# Minibinder mutants against methylated-DNA--protein-cysteine methyltransferase

The target was methylated-DNA--protein-cysteine methyltransferase: MQPNFFERVYRLVRQIPRGRVASYGQIAALLGHPRAARTVGWALSALHGDEVADVPWQRVINSAGRISISRADLSADLQRALLEEEGVEFDLRGYVDWRRYGWEGLSLPEIEALWQDRT

The starting minibinder was: SLEEGIKALEKRFYELVEKLSEEDKRKLEKNMKRLEKAIEENEPKPMFKSVVKILRIIRKAGEKGAKEVARELHNVVMQIAWLQTYLYAERNQ

Here is the predicted structure of the unmutated complex.
Amino acid sequence: MQPNFFERVYRLVRQIPRGRVASYGQIAALLGHPRAARTVGWALSALHGDEVADVPWQRVINSAGRISISRADLSADLQRALLEEEGVEFDLRGYVDWRRYGWEGLSLPEIEALWQDRT
Amino acid sequence: SLEEGIKALEKRFYELVEKLSEEDKRKLEKNMKRLEKAIEENEPKPMFKSVVKILRIIRKAGEKGAKEVARELHNVVMQIAWLQTYLYAERNQ
């Protein structure tokens, strides 16, 4: 019944409210794999097709409160534009205030409920 | 190719907006043409401005009762925006 790791990342990220952000490490820790921040990043980079619209990947940033820069595909500029539309403010140095915009996460029971198929 | 994928998604966008009010259709078509031009000219700032404006109009259309069409339009526009970041990277190698 439990989905694979990438699918668990996607299901958890869907729970981040509009206008809130989480770090890659926070997502990894909530999944029980606190050292897997890079793998969370890989899961989000693997989004395509319908998943790119359904999973709010823009709401995941690095632990410093910044968008991870990727000049190659301009995804950082798109991510900032999407977050600003959600009401997330960046300071002059490109940092987000974790006190204002940080997601508090979910409880263990709430996370466990995400693995249940409802179809 | 990325360009073919984007063109197919643009076609789907124009099909979907036909299901909206004439006012929302006109606003969305105008801004999609701006996005298409920005993609063609490979200009990221106009692209991101157009994407954000399109998504805002779609969200408001969903709030007015066109929720299913708005969900489909959101999906299409996010895919275009995502693919365009890859196309931009390809062109600047």

All structures and binding effects described here came from computation, not measurement.

## His74 to Trp, Tyr88 to Ile and Ala89 to His

The affinity of the mutant with His74 to Trp, Tyr88 to Ile and Ala89 to His was estimated to be far below that of the starting design, which remained the template. Binder Tyr88 had rested on target Leu74, His74 had grazed target Ala53, and Ala89 had no regular partner. The mutant could not be placed reliably, so its contacts offered no explanation.

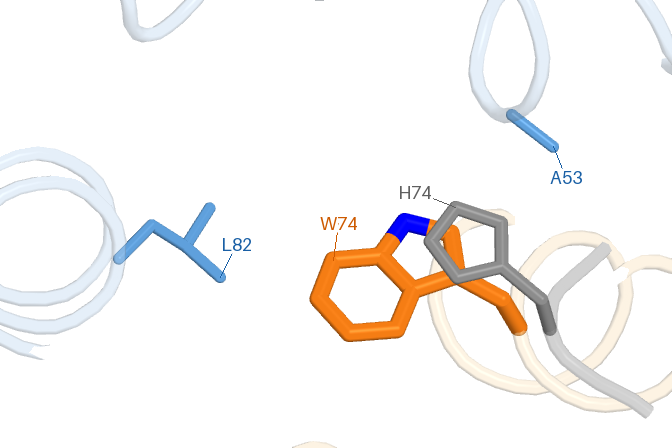
His74 to Trp near target Ala53 and Leu82, with the old side chain gray, the new one orange and target residues blue. Each close-up shows one of several predicted models, with close polar atoms joined by dashes; the text counts only contacts that most of the models share.

## His74 to Arg, Asn75 to Lys and Gln84 to Met

With His74 to Arg, Asn75 to Lys and Gln84 to Met, the binder likely ranked above the template. Lys75 still lay against target Ala53 but lacked the asparagine's hydrogen bond to target Asp50. Arg74 only brushed target Ala53 and Gln58, and position 84 stayed out of steady contact. These contacts did not explain the gain, although added positive charge may have suited the target's nearby aspartates. This mutant became the template.

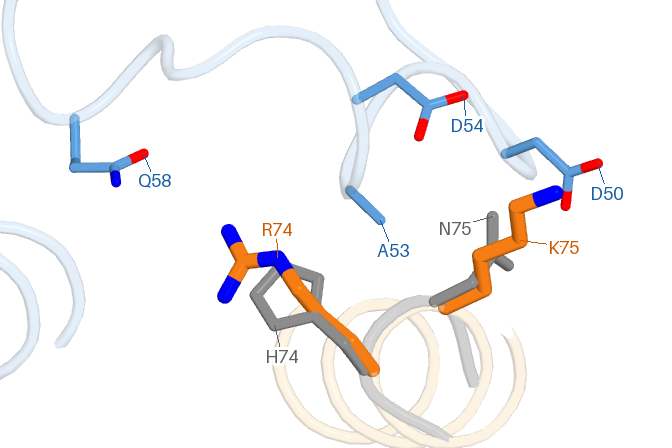
Asn75 to Lys and His74 to Arg beside target Asp50, Ala53, Asp54 and Gln58.

## Phe48 to Ile and Thr85 to Val

Carrying Phe48 to Ile and Thr85 to Val, the binder was greatly improved in predicted binding. Ile48 covered target Leu74, Asp77 and Leu78, as the ring had, while Val85 kept target Leu74 and exchanged Leu78 for Ser75. Elsewhere, binder Gln79 gained a hydrogen bond to target Asp50, Met84 settled onto target Leu74, and Ala81 left target Leu78. The smaller isoleucine may have let the helices seat better, but neither replacement was tested alone. Both were carried forward.

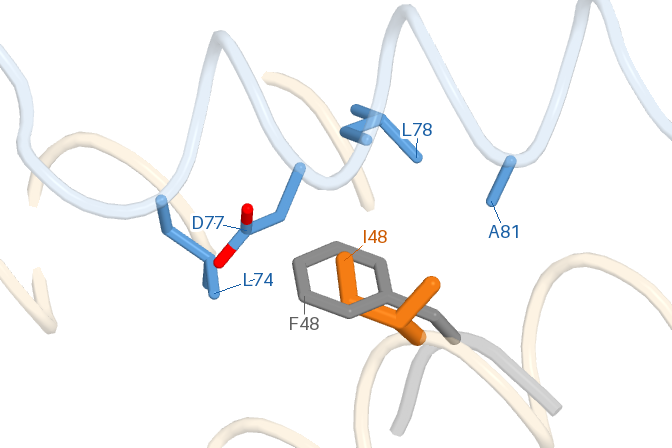
Phe48 to Ile against target Leu74, Asp77, Leu78 and Ala81.

## Met78 to Lys and Ala89 to Ser

Estimated affinity fell far below the template's with Met78 to Lys and Ala89 to Ser. Binder Met78 had occupied a nonpolar patch formed by target Val52, Ala53 and Trp57. Lysine instead hydrogen-bonded to target Gln58 and the Val55 backbone, probably a poor exchange for hydrophobic burial. Ser89 skimmed target Ala72, and binder Gln79 lost its hold on target Gly49 and Asp50.

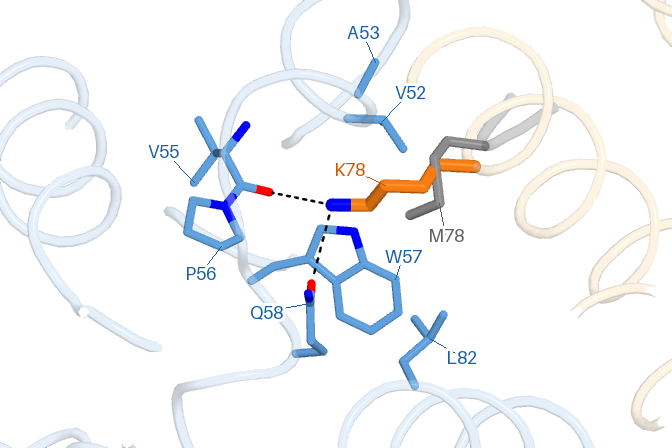
Met78 to Lys among target Val52, Ala53, Val55, Trp57 and Gln58.

## Met78 to His and Tyr86 to Lys

With Met78 to His and Tyr86 to Lys, the mutant likely ranked below the template. Histidine retained target Ala53 but gave up Val52 and Trp57. Binder position 86 had no lasting contact before or after, so the likelier cause was a rigid, polar ring fitting the patch less well than flexible methionine.

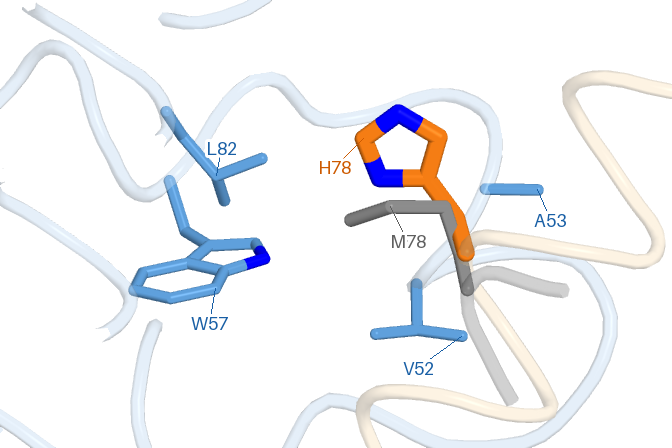
Met78 to His beside target Val52, Ala53, Trp57 and Leu82.

## Pro44 to Leu and Arg74 to Val

Pro44 to Leu and Arg74 to Val severely impaired predicted binding. Leu44 engaged target Leu74 more fully than proline had, but binder Ile48 and Met84 both lost that leucine. Val74 lacked the arginine's faint contact with target Ala53, which binder Met78 also left. One closer contact may thus have come at the expense of the surrounding fit.

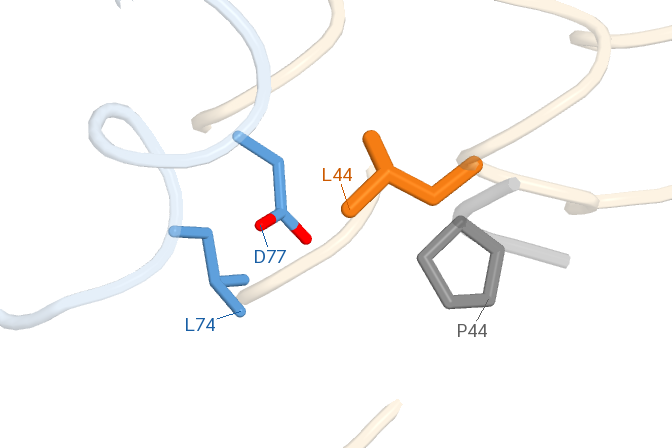
Pro44 to Leu near target Leu74 and Asp77.

## Met78 to Gln, Val85 to Ala and Ala89 to Leu

The mutant combining Met78 to Gln, Val85 to Ala and Ala89 to Leu had a much lower estimated affinity than the template. Glutamine, similar to methionine in length but polar, lost target Trp57 and scarcely reached Val52 and Ala53. Ala85 kept only target Leu74, Leu89 brushed target Arg71 and Ala72, and binder Gln79 lost its bond to target Asp50. Poorer packing at binder position 78 was a plausible cause.

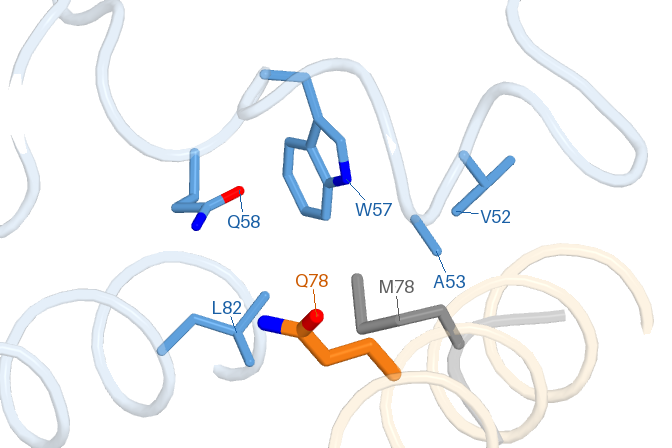
Met78 to Gln among target Val52, Ala53, Trp57, Gln58 and Leu82.

## Pro44 to Ser and Val85 to Ala

With Pro44 to Ser and Val85 to Ala, the binder likely ranked alongside the template, which was retained. Ser44 grazed target Leu74 as proline had, and Ala85 held that leucine while losing target Ser75. Alanine therefore seemed tolerable here, suggesting that the preceding mutant had suffered from its other replacements.

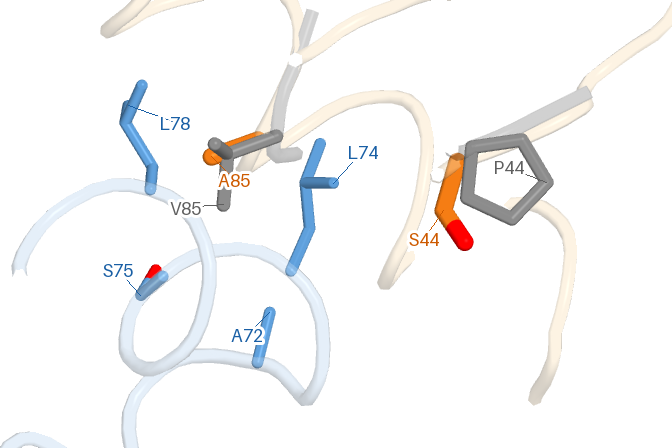
Val85 to Ala and Pro44 to Ser near target Ala72, Leu74, Ser75 and Leu78.

## Met84 to Trp and Val85 to Trp

Carrying Met84 to Trp and Val85 to Trp, the binder was predicted to bind far more weakly. Trp85 added target Ala72 to Leu74 and Ser75, whereas Trp84 lost the methionine's contact with target Leu74. Binder Pro44 closed onto that leucine, and Arg59 parted from target Arg18. Two adjacent indoles may have been too bulky to preserve the fit.

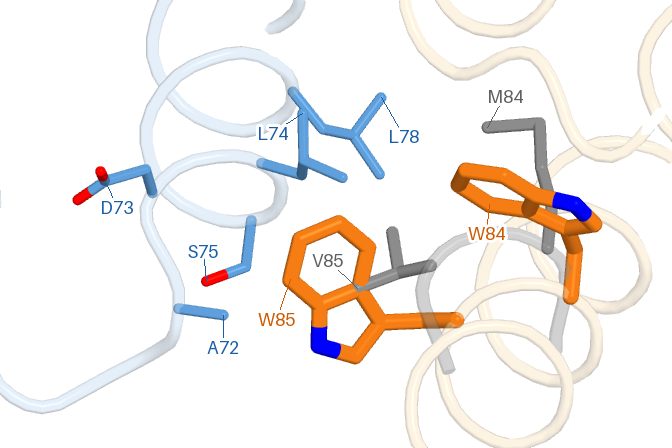
Val85 to Trp and Met84 to Trp beside target Ala72, Leu74, Ser75 and Leu78.

## Met47 to Ile, Val51 to Arg and Arg59 to Lys

Affinity was estimated to drop sharply with Met47 to Ile, Val51 to Arg and Arg59 to Lys. In the template, Met47 and Val51 lightly touched target Leu74 and Leu78, respectively, and Arg59 formed a salt bridge with target Glu85. No trustworthy complex emerged for the mutant, so a penalty for placing charge near target Leu78 remained conjecture.

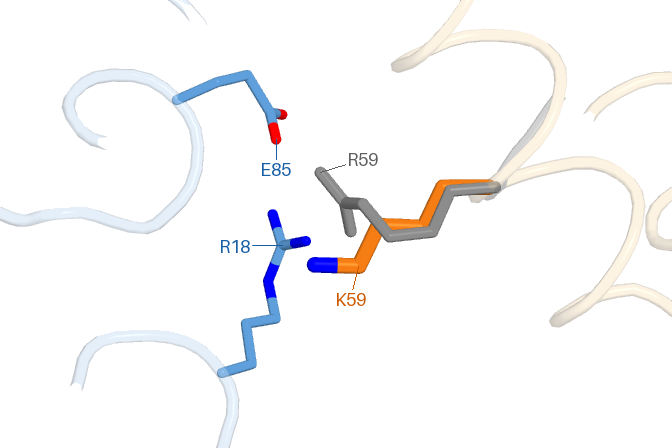
Arg59 to Lys near target Arg18 and Glu85, with the mutant laid onto the template's pose.

## Arg59 to Phe and Met78 to Glu

With Arg59 to Phe and Met78 to Glu, the binder likely ranked far below the template. Phe59 still leaned on target Arg18 but could not form the salt bridge to Glu85. Glu78 kept target Val52 and Ala53 and lost Trp57. Either the broken ion pair or the cost of desolvating a carboxylate could have been responsible.

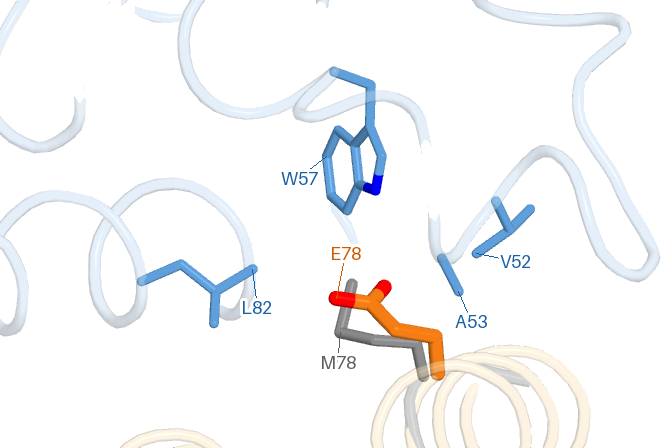
Met78 to Glu against target Val52, Ala53, Trp57 and Leu82.

## Arg74 to Phe and Val85 to Thr

Carrying Arg74 to Phe and Val85 to Thr, the binder improved in predicted binding. Phe74 packed against target Ala53, which arginine had hardly reached. Thr85, the starting residue, matched valine's contacts with target Leu74 and Ser75, and binder Ala81 regained target Leu78. A ring covering the alanine's methyl group was a reasonable explanation, though the threonine may have contributed. This mutant became the template.

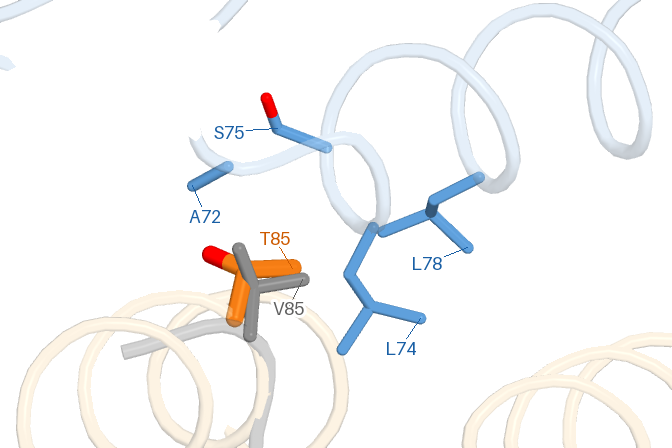
Val85 to Thr beside target Ala72, Leu74, Ser75 and Leu78.

## Arg56 to Glu and Gln79 to Leu

The mutant with Arg56 to Glu and Gln79 to Leu had a lower estimated affinity than the new template. Glu56 put a like charge near target Glu85, where arginine had made a salt bridge. Leu79 contacted target Gly49 and Val52 but could not hydrogen-bond to Asp50, and binder Trp82 lost its bond to the target Leu47 backbone. The extra packing apparently did not repay these polar losses.

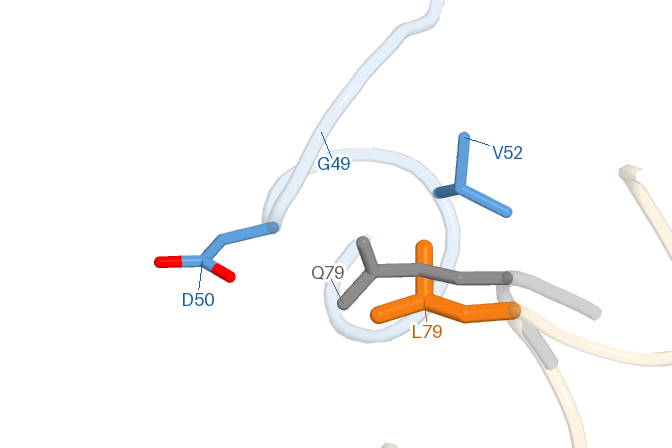
Gln79 to Leu near target Gly49, Asp50 and Val52.

## Phe74 to Trp and Met84 to Ile

With Phe74 to Trp and Met84 to Ile, the binder likely ranked beneath the template. Despite its size, tryptophan made only glancing contact with target Ala53, while Ile84, like the methionine in this template, just reached target Leu74. The smaller phenyl ring probably sat better on the alanine.

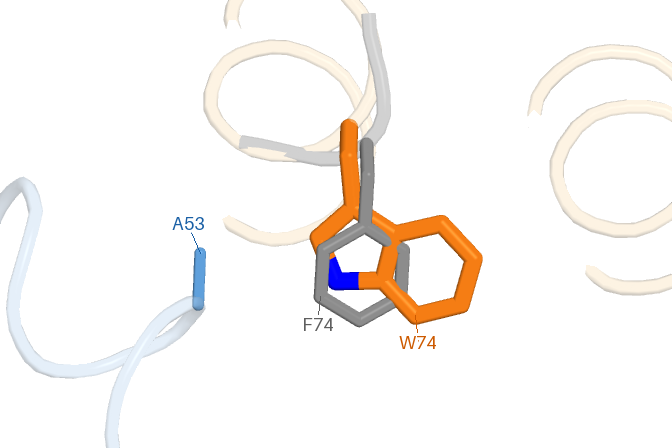
Phe74 to Trp beside target Ala53.

## Ile48 to Arg and Lys75 to His

Ile48 to Arg and Lys75 to His left predicted binding greatly impaired. Arg48 formed a salt bridge with target Asp77 and kept Leu78 but lost Leu74, while His75 stayed on target Ala53 and added a hydrogen bond to Asp54. Binder Val51 replaced Ala81 against target Leu78. The new polar contacts, which compete with water, may have been worth less than the isoleucine's packing.

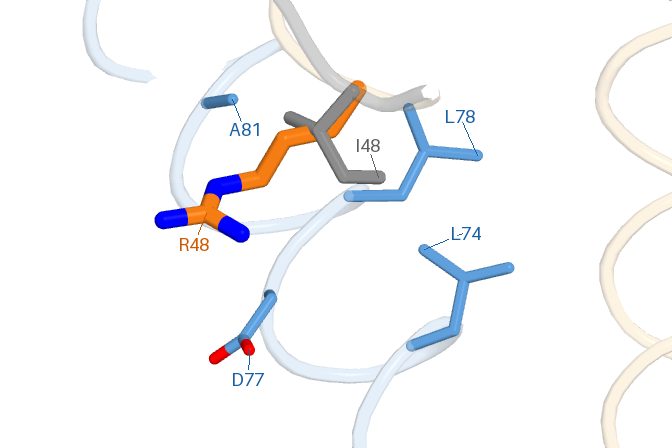
Ile48 to Arg against target Leu74, Asp77, Leu78 and Ala81.

## Arg59 to Tyr and Trp82 to Glu

Estimated affinity was far below the template's with Arg59 to Tyr and Trp82 to Glu. Binder Trp82 had nestled against target Leu47, Val52 and Trp57 while hydrogen-bonding to the Leu47 backbone, and Arg59 had paired with target Glu85. The mutant had no dependable binding geometry, perhaps because both attachments were removed together.

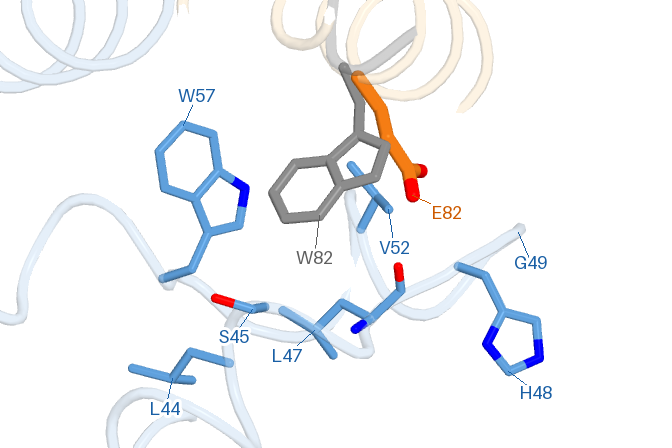
Trp82 to Glu near target Leu47, Val52 and Trp57, with the mutant superimposed on the template's pose.

## Phe74 to Leu, Gln79 to Lys and Trp82 to Leu

With Phe74 to Leu, Gln79 to Lys and Trp82 to Leu, the binder likely ranked far behind the template. Its placement was too uncertain to assign contacts. Leucine at 82 lacked the indole's breadth and hydrogen-bond donor, but disturbing binder Phe74 on target Ala53, or Gln79 on target Asp50, could also have mattered.

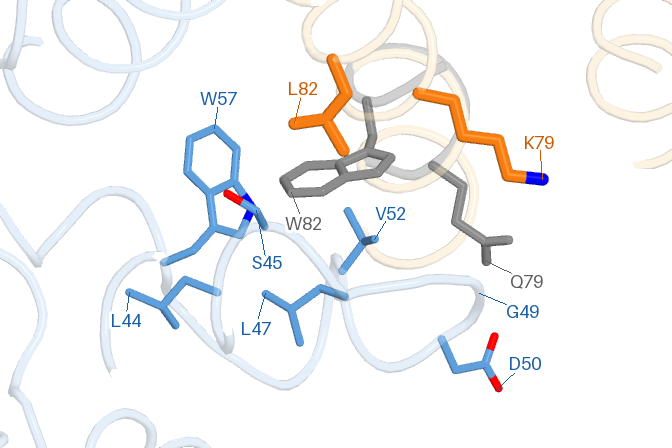
Trp82 to Leu and Gln79 to Lys, overlaid on the template's pose, near target Leu47, Asp50, Val52 and Trp57.

## Lys75 to Met and Trp82 to Glu

Carrying Lys75 to Met and Trp82 to Glu, the binder was impaired in predicted binding. Met75 preserved the contact with target Ala53. Glu82 lay against target His48 and Val52 and hydrogen-bonded to the Gly49 backbone, but abandoned Leu47 and Trp57. Binder Phe74 and Ala81 also lost their packing. Glutamate seemed to substitute only partly for the indole.

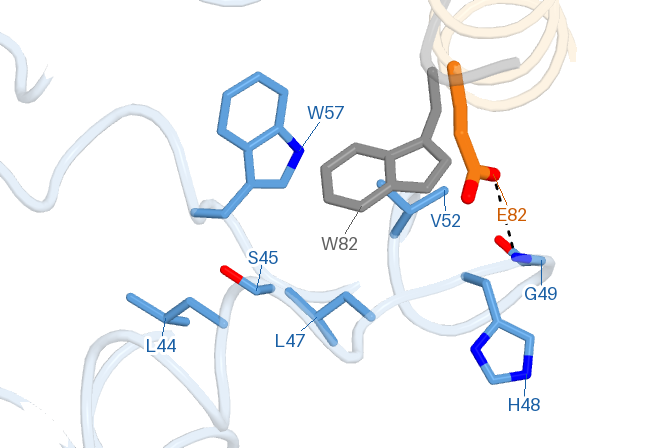
Trp82 to Glu among target Leu47, His48, Gly49, Val52 and Trp57.

## Met47 to Gln and Met78 to Arg

The affinity of the mutant with Met47 to Gln and Met78 to Arg was estimated to be much lower than the template's. Binder position 47 still only skimmed target Leu74. Arg78 hydrogen-bonded to target Gln58 and the backbones of Ala53 and Val55, but left Trp57 and Leu82. Binder Arg56 lost its salt bridge, and Phe74 its packing. As with lysine, polar bonds apparently could not replace methionine's hydrophobic fit.

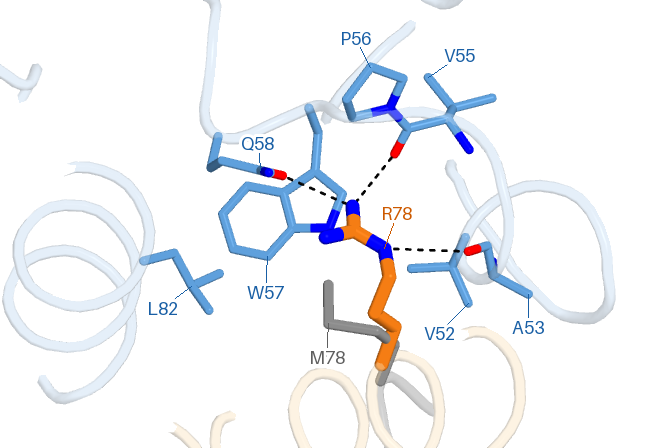
Met78 to Arg among target Ala53, Val55, Trp57, Gln58 and Leu82.

## What the predictions favored

The best design, predicted to bind far better than the start, carried Phe48 to Ile, His74 to Phe, Asn75 to Lys and Gln84 to Met: SLEEGIKALEKRFYELVEKLSEEDKRKLEKNMKRLEKAIEENEPKPMIKSVVKILRIIRKAGEKGAKEVARELFKVVMQIAWLMTYLYAERNQ

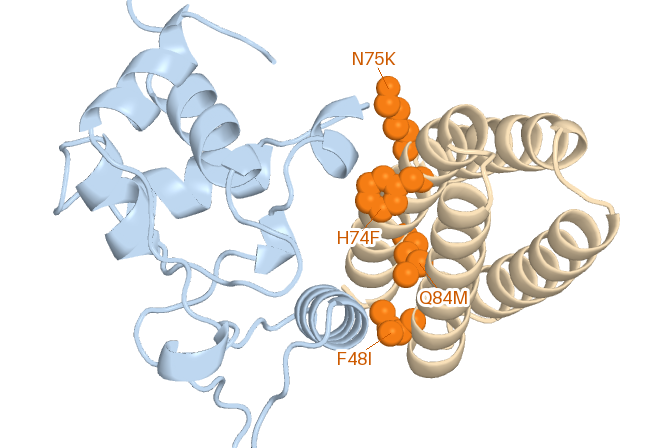
The final complex, with the target pale blue, the binder pale orange and side chains that differ from the start as orange spheres.

The predictions favored a largely hydrophobic face on the binder's third and fourth helices. Flexible, nonpolar Met78 suited target Ala53, Trp57 and Leu82, while Trp82 supplied both a broad ring and a hydrogen bond to the target Leu47 backbone. Every mutant that replaced either fared worse, although always with other replacements present. Binder Ile48, Thr85 and Tyr88 gathered around target Leu74, with small side chains tolerated at 85, and Phe74 and Lys75 covered target Ala53.

The favored polar contacts joined binder Arg56 and Arg59 to target Glu85, and binder Gln79 to target Asp50. The predictions argued against removing these, and against mutants with polar or charged residues at binder position 78, arginine at 48, tryptophan at 74, or paired tryptophans at 84 and 85. New hydrogen bonds and salt bridges did not appear to compensate for lost hydrophobic packing.